A tryptophan on a helix of bacterial thioredoxin, a small redox protein, offers its broad ring to the nanobody studied here. Nothing here is measured in an experiment: structures and effects on binding are all computational predictions.

Target sequence: MVQLTRENFDEEVTEAVGRVLVDFWGPGCGPCRVMESVLEAVAARHPEVKVAQLDVAEHPDIAWAFRIVSVPTLLLFRDGVPVGEIVGAVPASRVEKLLAAA

Starting nanobody: QVQLQESGGGLVQAGGSLRLSCAASGTLSSMNLMGWYRQAPGKEREFVAAIYGNGIPLYADSVKGRFTISRDNAKNTVYLQMNSLKPEDTAVYYCAVILRDPETGEKYEYWGQGTQVTVSS

This is the structural model for those sequences.
Amino acid sequence: MVQLTRENFDEEVTEAVGRVLVDFWGPGCGPCRVMESVLEAVAARHPEVKVAQLDVAEHPDIAWAFRIVSVPTLLLFRDGVPVGEIVGAVPASRVEKLLAAA
Amino acid sequence: QVQLQESGGGLVQAGGSLRLSCAASGTLSSMNLMGWYRQAPGKEREFVAAIYGNGIPLYADSVKGRFTISRDNAKNTVYLQMNSLKPEDTAVYYCAVILRDPETGEKYEYWGQGTQVTVSS
Repeated sequence: MVQLTRENFDEEVTEAVGRVLVDFWGPGCGPCRVMESVLEAVAARHPEVKVAQLDVAEHPDIAWAFRIVSVPTLLLFRDGVPVGEIVGAVPASRVEKLLAAA
Repeated sequence: QVQLQESGGGLVQAGGSLRLSCAASGTLSSMNLMGWYRQAPGKEREFVAAIYGNGIPLYADSVKGRFTISRDNAKNTVYLQMNSLKPEDTAVYYCAVILRDPETGEKYEYWGQGTQVTVSS
């Protein structure tokens, strides 16, 4: 999975073509670890989707700009535009539904 | 509607401490992020610290190790403990809250009026 920073966020997400699924997570967050495992499985089944992660504690400016109000939060981008959001840890089937709708 | 009231600002010598408080009133959803920005004269407003409802804190690099953010969810109040203050910390400190409507997913941003912190050398 791609690790997002201030330096690569535009290249990897906002300027990217296609779908990018961004996991906003924080340290000391049990549900975030659950969601990471779910996303590893989803990424393996969907090689056409870029799956990326952002540590909100290391990049609070980005988390605030996208108005992330809890962790974990998934944002789905299509061609640089946010098109879907899942708040909280969810099963892979919910992530699959989000991908299918986009 | 949400209203924010900051308190705890003032004048302090370098190396000293202050504790800011921000009480939120009105209807808050459970999905919210509370935090602090600051603005020095002639500068853009900059992020200081924020805290999620589950207690995970966020800090700007310039304040890590010196400032501690905490919240009391029962009082809808966020606190900023500022230690080892420097003249560079002089600014108006603004409380901010981002809410997410759990039904619609819409997000709303609220700001306080600000409290002055002045750190003298």

Numbering runs sequentially along each chain, without an antibody scheme. The tryptophan is target W64, surrounded by binder L33, Y37, A50, A96 and I98. Beside it runs a target loop from R67 to V71, with target E85 and V87 on a nearby strand. Each variant is built on and compared with the template, the best design so far.

## Variant 1: position 56

Q: What follows from I to M at position 56, in CDR2?

A: The predicted effect is positive, and this becomes the template. Isoleucine only grazes target P27, C29 and V71, whereas methionine rests against target G26. Binder Y52 meanwhile loses contact with target I68 and V71. A longer, unbranched side chain may settle more easily into this edge of the site.

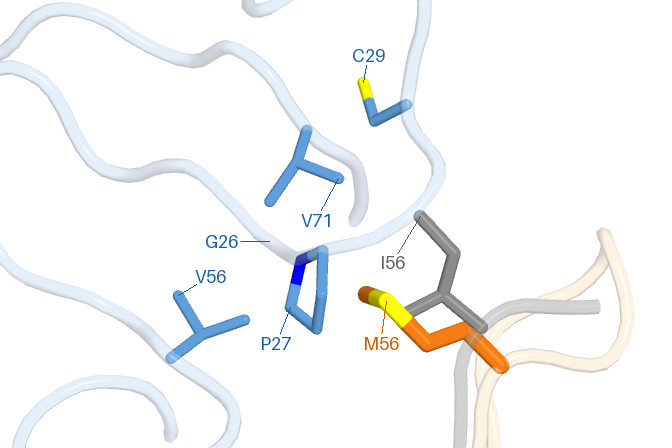
I to M at position 56 near target G26, P27 and V71, with the old side chain gray, the new one orange and target residues blue. Only one of the repeated predictions is pictured each time, with dashes for its possible hydrogen bonds; the text goes by what most predictions agree on, which may be fewer bonds.

## Variant 2: position 109

Q: How does CDR3 take E to L at position 109?

A: The mutation is predicted to destabilize the complex. Glutamate forms a salt bridge with target R67, which leucine hardly reaches. Losing the charge pair with nothing in return is the likely cost.

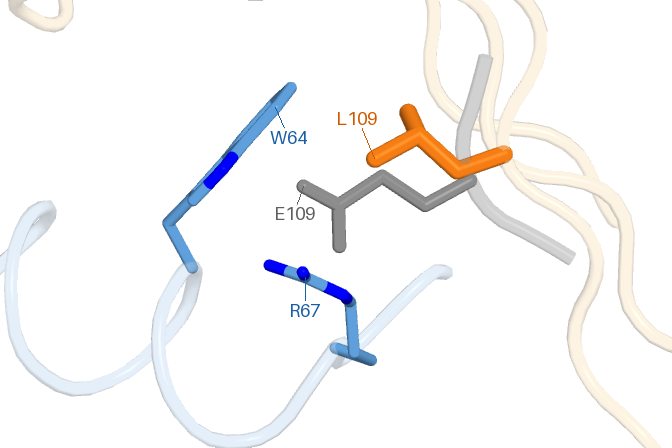
E to L at position 109, with target W64 and R67.

## Variant 3: position 33

Q: What about L to Y at position 33, in CDR1?

A: Here the predicted effect is negative. Both side chains lie against target W64 and V69. Binder M56 gains target V71 and binder W111 gains target W64, but binder A50 and A96 lose their hold on that tryptophan. The larger ring probably disturbs the close fit around it.

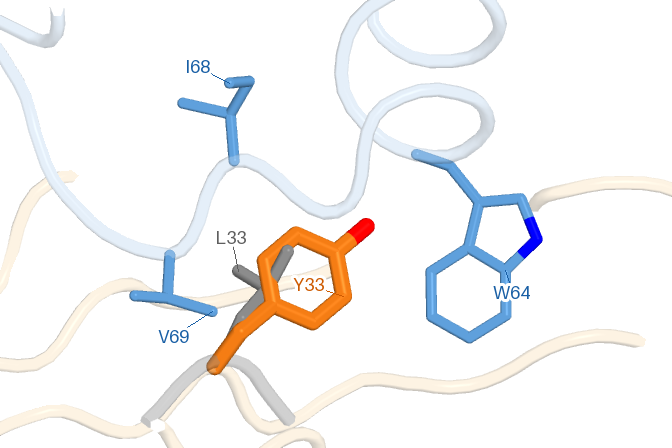
L to Y at position 33, with target W64, I68 and V69.

## Variant 4: position 109

Q: And E to Y at position 109?

A: This is predicted to destabilize the complex greatly. Tyrosine touches target W64 and R67 and hydrogen-bonds to the arginine, while binder M56 picks up target V71. Yet the salt bridge is gone, as with leucine. Extra contacts apparently do not replace the charge, though they leave unexplained why tyrosine fares so much worse.

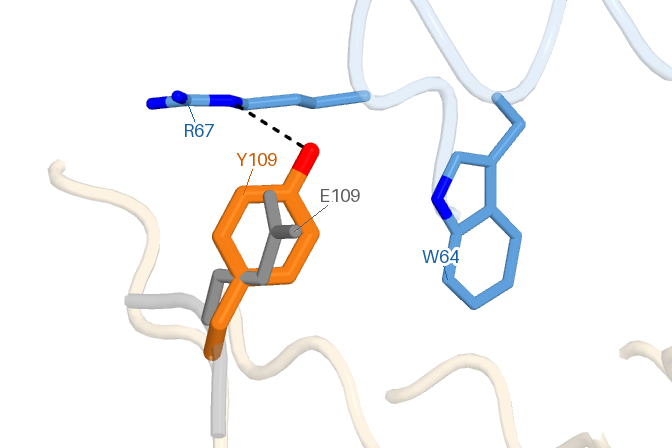
E to Y at position 109, with target W64 and R67.

## Variant 5: position 52

Q: What does Y to W at position 52 do in CDR2?

A: Its predicted effect is negative. Tyrosine lies against target V56, V69 and S70 and hydrogen-bonds to the backbone of target I68. Tryptophan keeps V56 and reaches V71, but gives up the rest. The bulkier ring may be unable to follow the target loop closely.

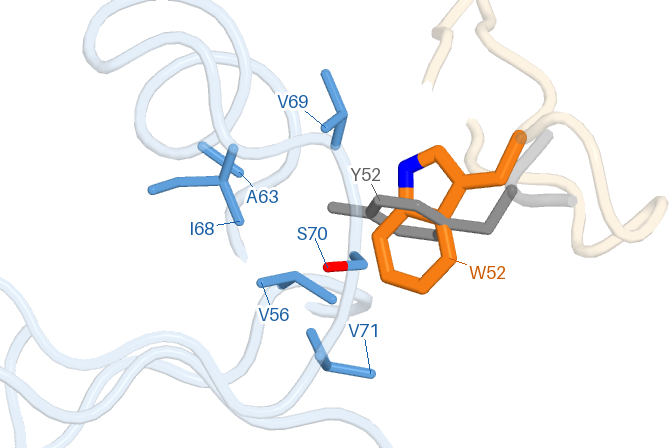
Y to W at position 52, with target V56 and the loop from I68 to V71.

## Variant 6: positions 35 and 100

Q: What happens with G to M at position 35, in CDR1, plus R to H at position 100, in CDR3?

A: The predicted effect is strongly negative. In the template, glycine sits just within reach of target W64, while arginine touches target V69 and V87 and pairs with target E85. The variant has no reliably modelled binding position, so its contacts cannot be read. Crowding near the tryptophan is plausible, but neither mutation can be singled out.

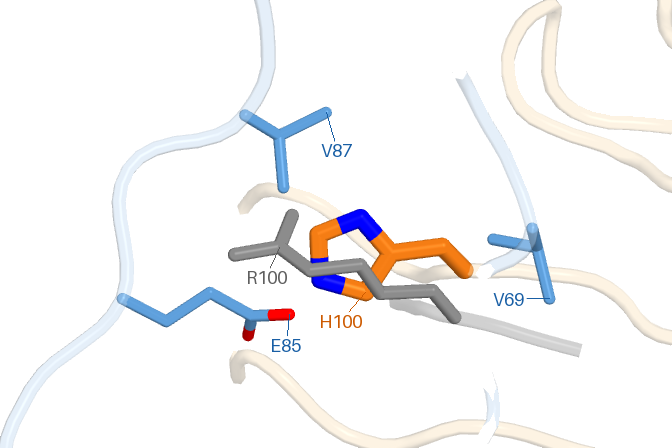
R to H at position 100, with target V69, E85 and V87.

## Variant 7: position 35

Q: What of G to R at position 35, on its own?

A: A large destabilization is predicted, and the nanobody again cannot be placed with confidence. Glycine has no side chain and so leaves room beside target W64. Both substitutions tried here add a long one, suggesting that this space needs to stay open.

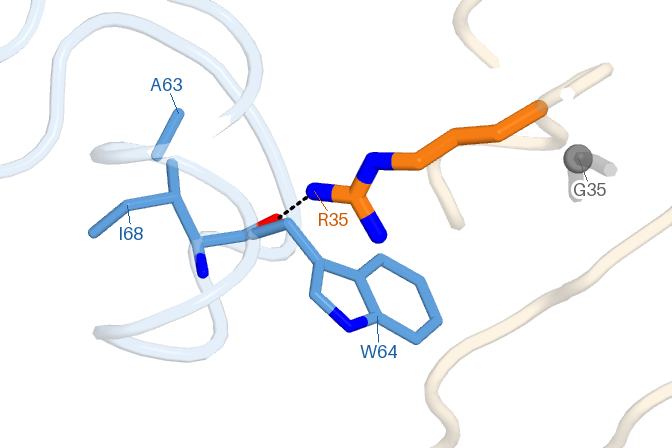
G to R at position 35, with target A63, W64 and I68.

## Variant 8: positions 96 and 109

Q: How does CDR3 respond to A to K at position 96 with E to Y at position 109?

A: The pair is predicted to destabilize the complex severely. The template's alanine touches target W64 and its glutamate pairs with target R67, but the variant's arrangement is too uncertain to describe. Lysine may be too long and too charged for the alanine's place. However, the tyrosine alone already carries a large penalty, so lysine's share is unknown.

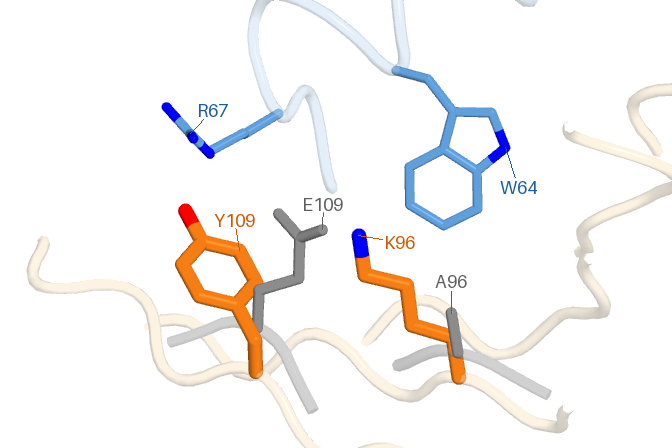
A to K at position 96 and E to Y at position 109, with target W64 and R67.

## Variant 9: position 100

Q: What comes of R to V at position 100?

A: The predicted effect is about neutral, and the template stays. Valine keeps target V69 but loses V87 and the salt bridge to E85. Binder M31 also lets go of target V87. This salt bridge therefore seems dispensable, perhaps because exposed charges are nearly as well satisfied by water.

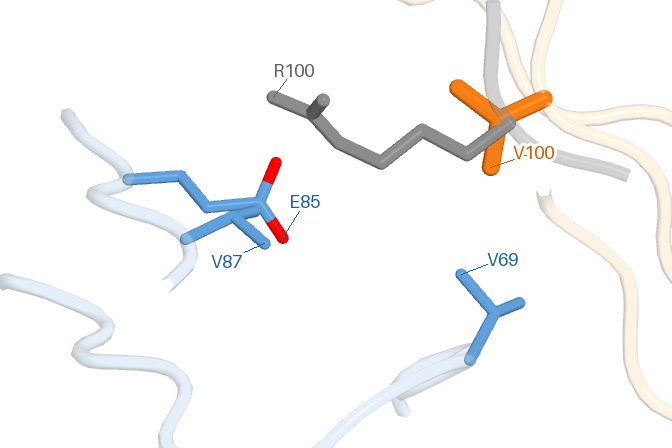
R to V at position 100, with target V69, E85 and V87.

## Variant 10: position 100

Q: And R to I at position 100?

A: This time the predicted effect is negative. Like valine, isoleucine retains only target V69. Since valine sheds the same arginine contacts without a penalty, the contacts do not explain the difference.

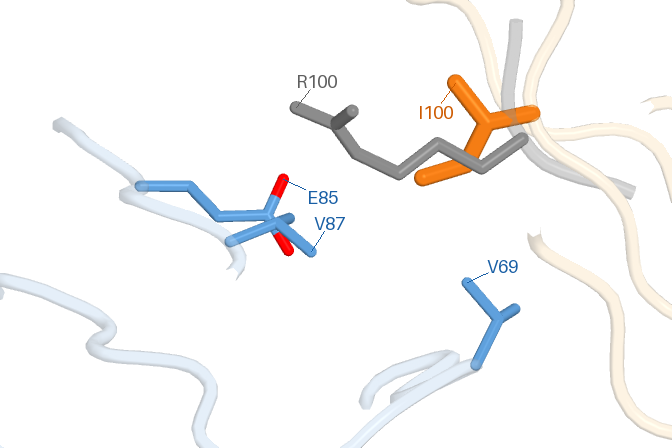
R to I at position 100, with target V69, E85 and V87.

## Variant 11: position 52

Q: What follows from Y to M at position 52?

A: The mutation is predicted to stabilize the complex and joins the template. Methionine gives up target V56 and the hydrogen bond to target I68, but keeps V69 and S70 and adds V71. Binder M56 also meets target V71. Tryptophan loses the same hydrogen bond with the opposite outcome, so a flexible fit along the loop probably matters more than that bond.

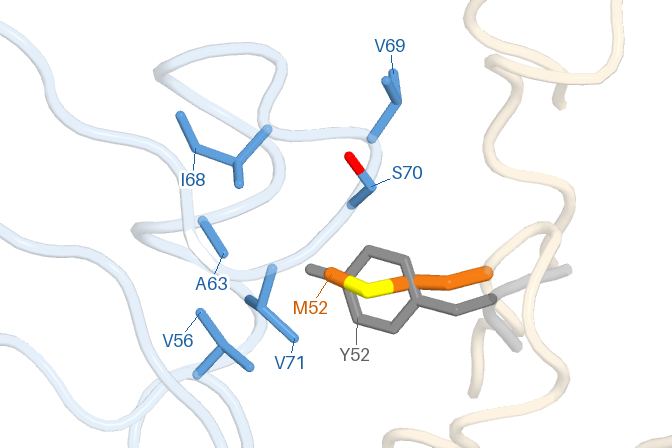
Y to M at position 52, with target V56 and the loop from I68 to V71.

## Variant 12: positions 58 and 59

Q: How does CDR2 take L to V at position 58 with Y to W at position 59?

A: Together their predicted effect is negative. Valine touches target V56 and P60 as leucine does, and tryptophan, like tyrosine, only skims target A57 and P60. Elsewhere, binder M31 gains target V69, binder M52 gains target I68, and binder G53 forms a backbone hydrogen bond with target V69. But binder A50 leaves target W64. That loss may outweigh the gains, though it cannot be assigned to either mutation.

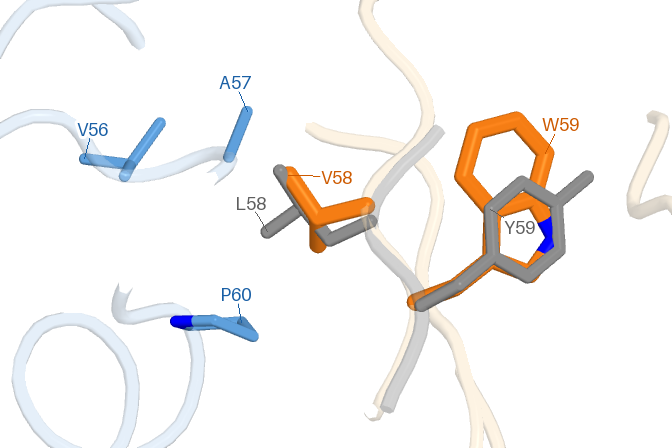
L to V at position 58 and Y to W at position 59, with target V56, A57 and P60.

## Variant 13: position 98

Q: What does I to E at position 98 do in CDR3?

A: The predicted effect is strongly negative. Isoleucine nestles among target W64, R67 and V69, whereas the glutamate variant yields no trustworthy pose. Despite the nearby arginine, this spot is largely nonpolar, and burying a carboxylate there is probably costly.

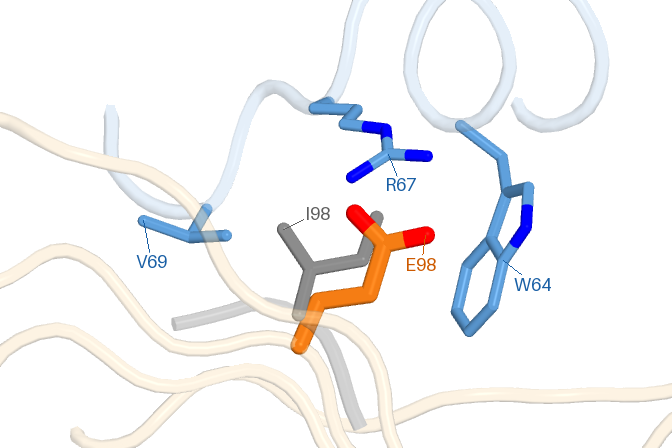
I to E at position 98, with target W64, R67 and V69.

## Variant 14: positions 59 and 102

Q: What about Y to L at position 59, in CDR2, with P to T at position 102, in CDR3?

A: The pair is predicted to stabilize the complex, and both enter the template. Leucine stays as marginal to target A57 and P60 as tyrosine, and neither residue at position 102 holds a lasting target contact. Binder M31 gains target V69, but it does so in variant 12 too. The contacts thus offer little explanation, and neither mutation can take the credit alone.

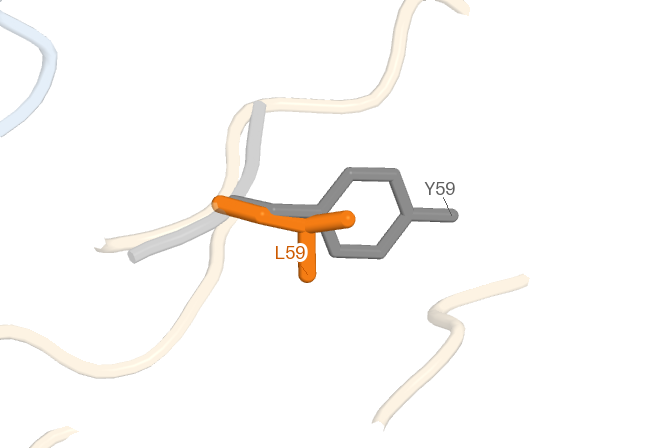
Y to L at position 59, with no target residue near enough to draw.

## Variant 15: position 107

Q: What comes of K to I at position 107, in CDR3?

A: Destabilization is predicted. Lysine lies along target R67, hydrogen-bonds to its backbone and forms a salt bridge with target E85. Isoleucine keeps only the nonpolar contact with R67. Binder M56 gains target G26, while binder F47 loses target D61. The missing amino group, which serves both polar interactions, is the likely cause.

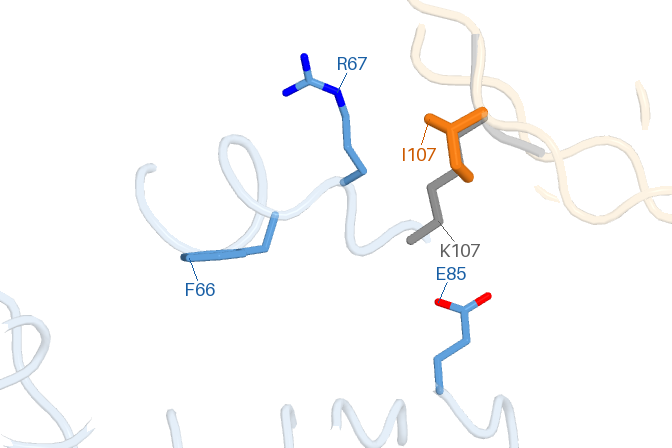
K to I at position 107, with target F66, R67 and E85.

## Variant 16: positions 33 and 59

Q: What happens with L to P at position 33 and L to R at position 59?

A: The predicted effect is negative and large. Proline keeps target V69 but loses W64, and arginine only brushes target P60, no longer A57. Binder M31 loses target V69, and binder M52 and M56 both leave target V71, gaining target I68 and G26 respectively. Proline may uncover the tryptophan and distort CDR1, but the arginine could contribute too.

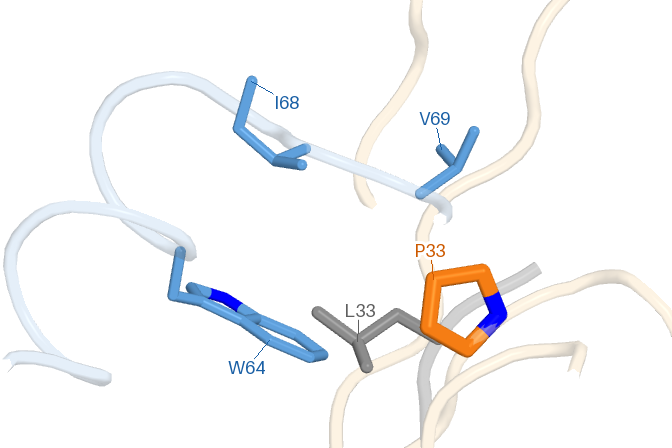
L to P at position 33, with target W64, I68 and V69.

## What this target wants

The best design is variant 14, carrying Y to M at position 52, I to M at position 56, Y to L at position 59 and P to T at position 102. It is predicted to form a much more stable complex than the starting nanobody, with a confidently modelled interface.

Final nanobody: QVQLQESGGGLVQAGGSLRLSCAASGTLSSMNLMGWYRQAPGKEREFVAAIMGNGMPLLADSVKGRFTISRDNAKNTVYLQMNSLKPEDTAVYYCAVILRDTETGEKYEYWGQGTQVTVSS

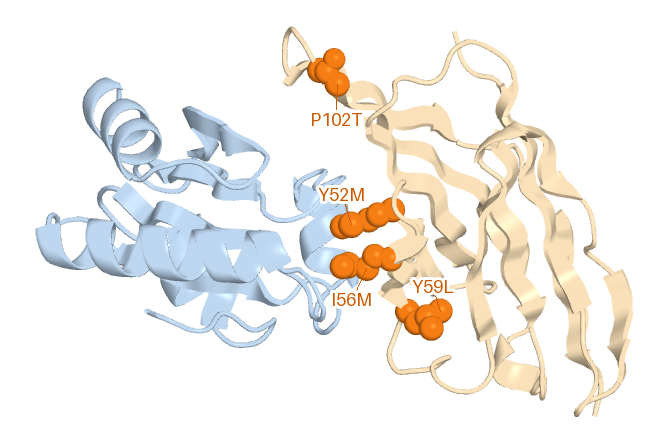
The whole final complex, with the target pale blue, the binder pale orange and side chains that differ from the start as orange spheres.

The predictions favor a snug, mostly nonpolar pocket for target W64, formed by binder L33, Y37, A50, A96 and I98, with glycine leaving room at position 35. Along target V69 to V71, they favor flexible methionines at binder positions 52 and 56. Binder F47 and L58 cover target P60, and L59 with T102 is supported only as a pair.

At the rim, the predictions favor binder E109 opposite target R67, and binder K107 linking that arginine's backbone to target E85. Binder R100 is less essential, as valine does about as well there, although isoleucine does not. Binder D61 remains near the like-charged target E58, a possible repulsion that no variant tests.

The predictions argue against added bulk or buried charge around the tryptophan, tryptophan at binder position 52, and uncharged replacements at binder positions 107 and 109, even when these bring new contacts.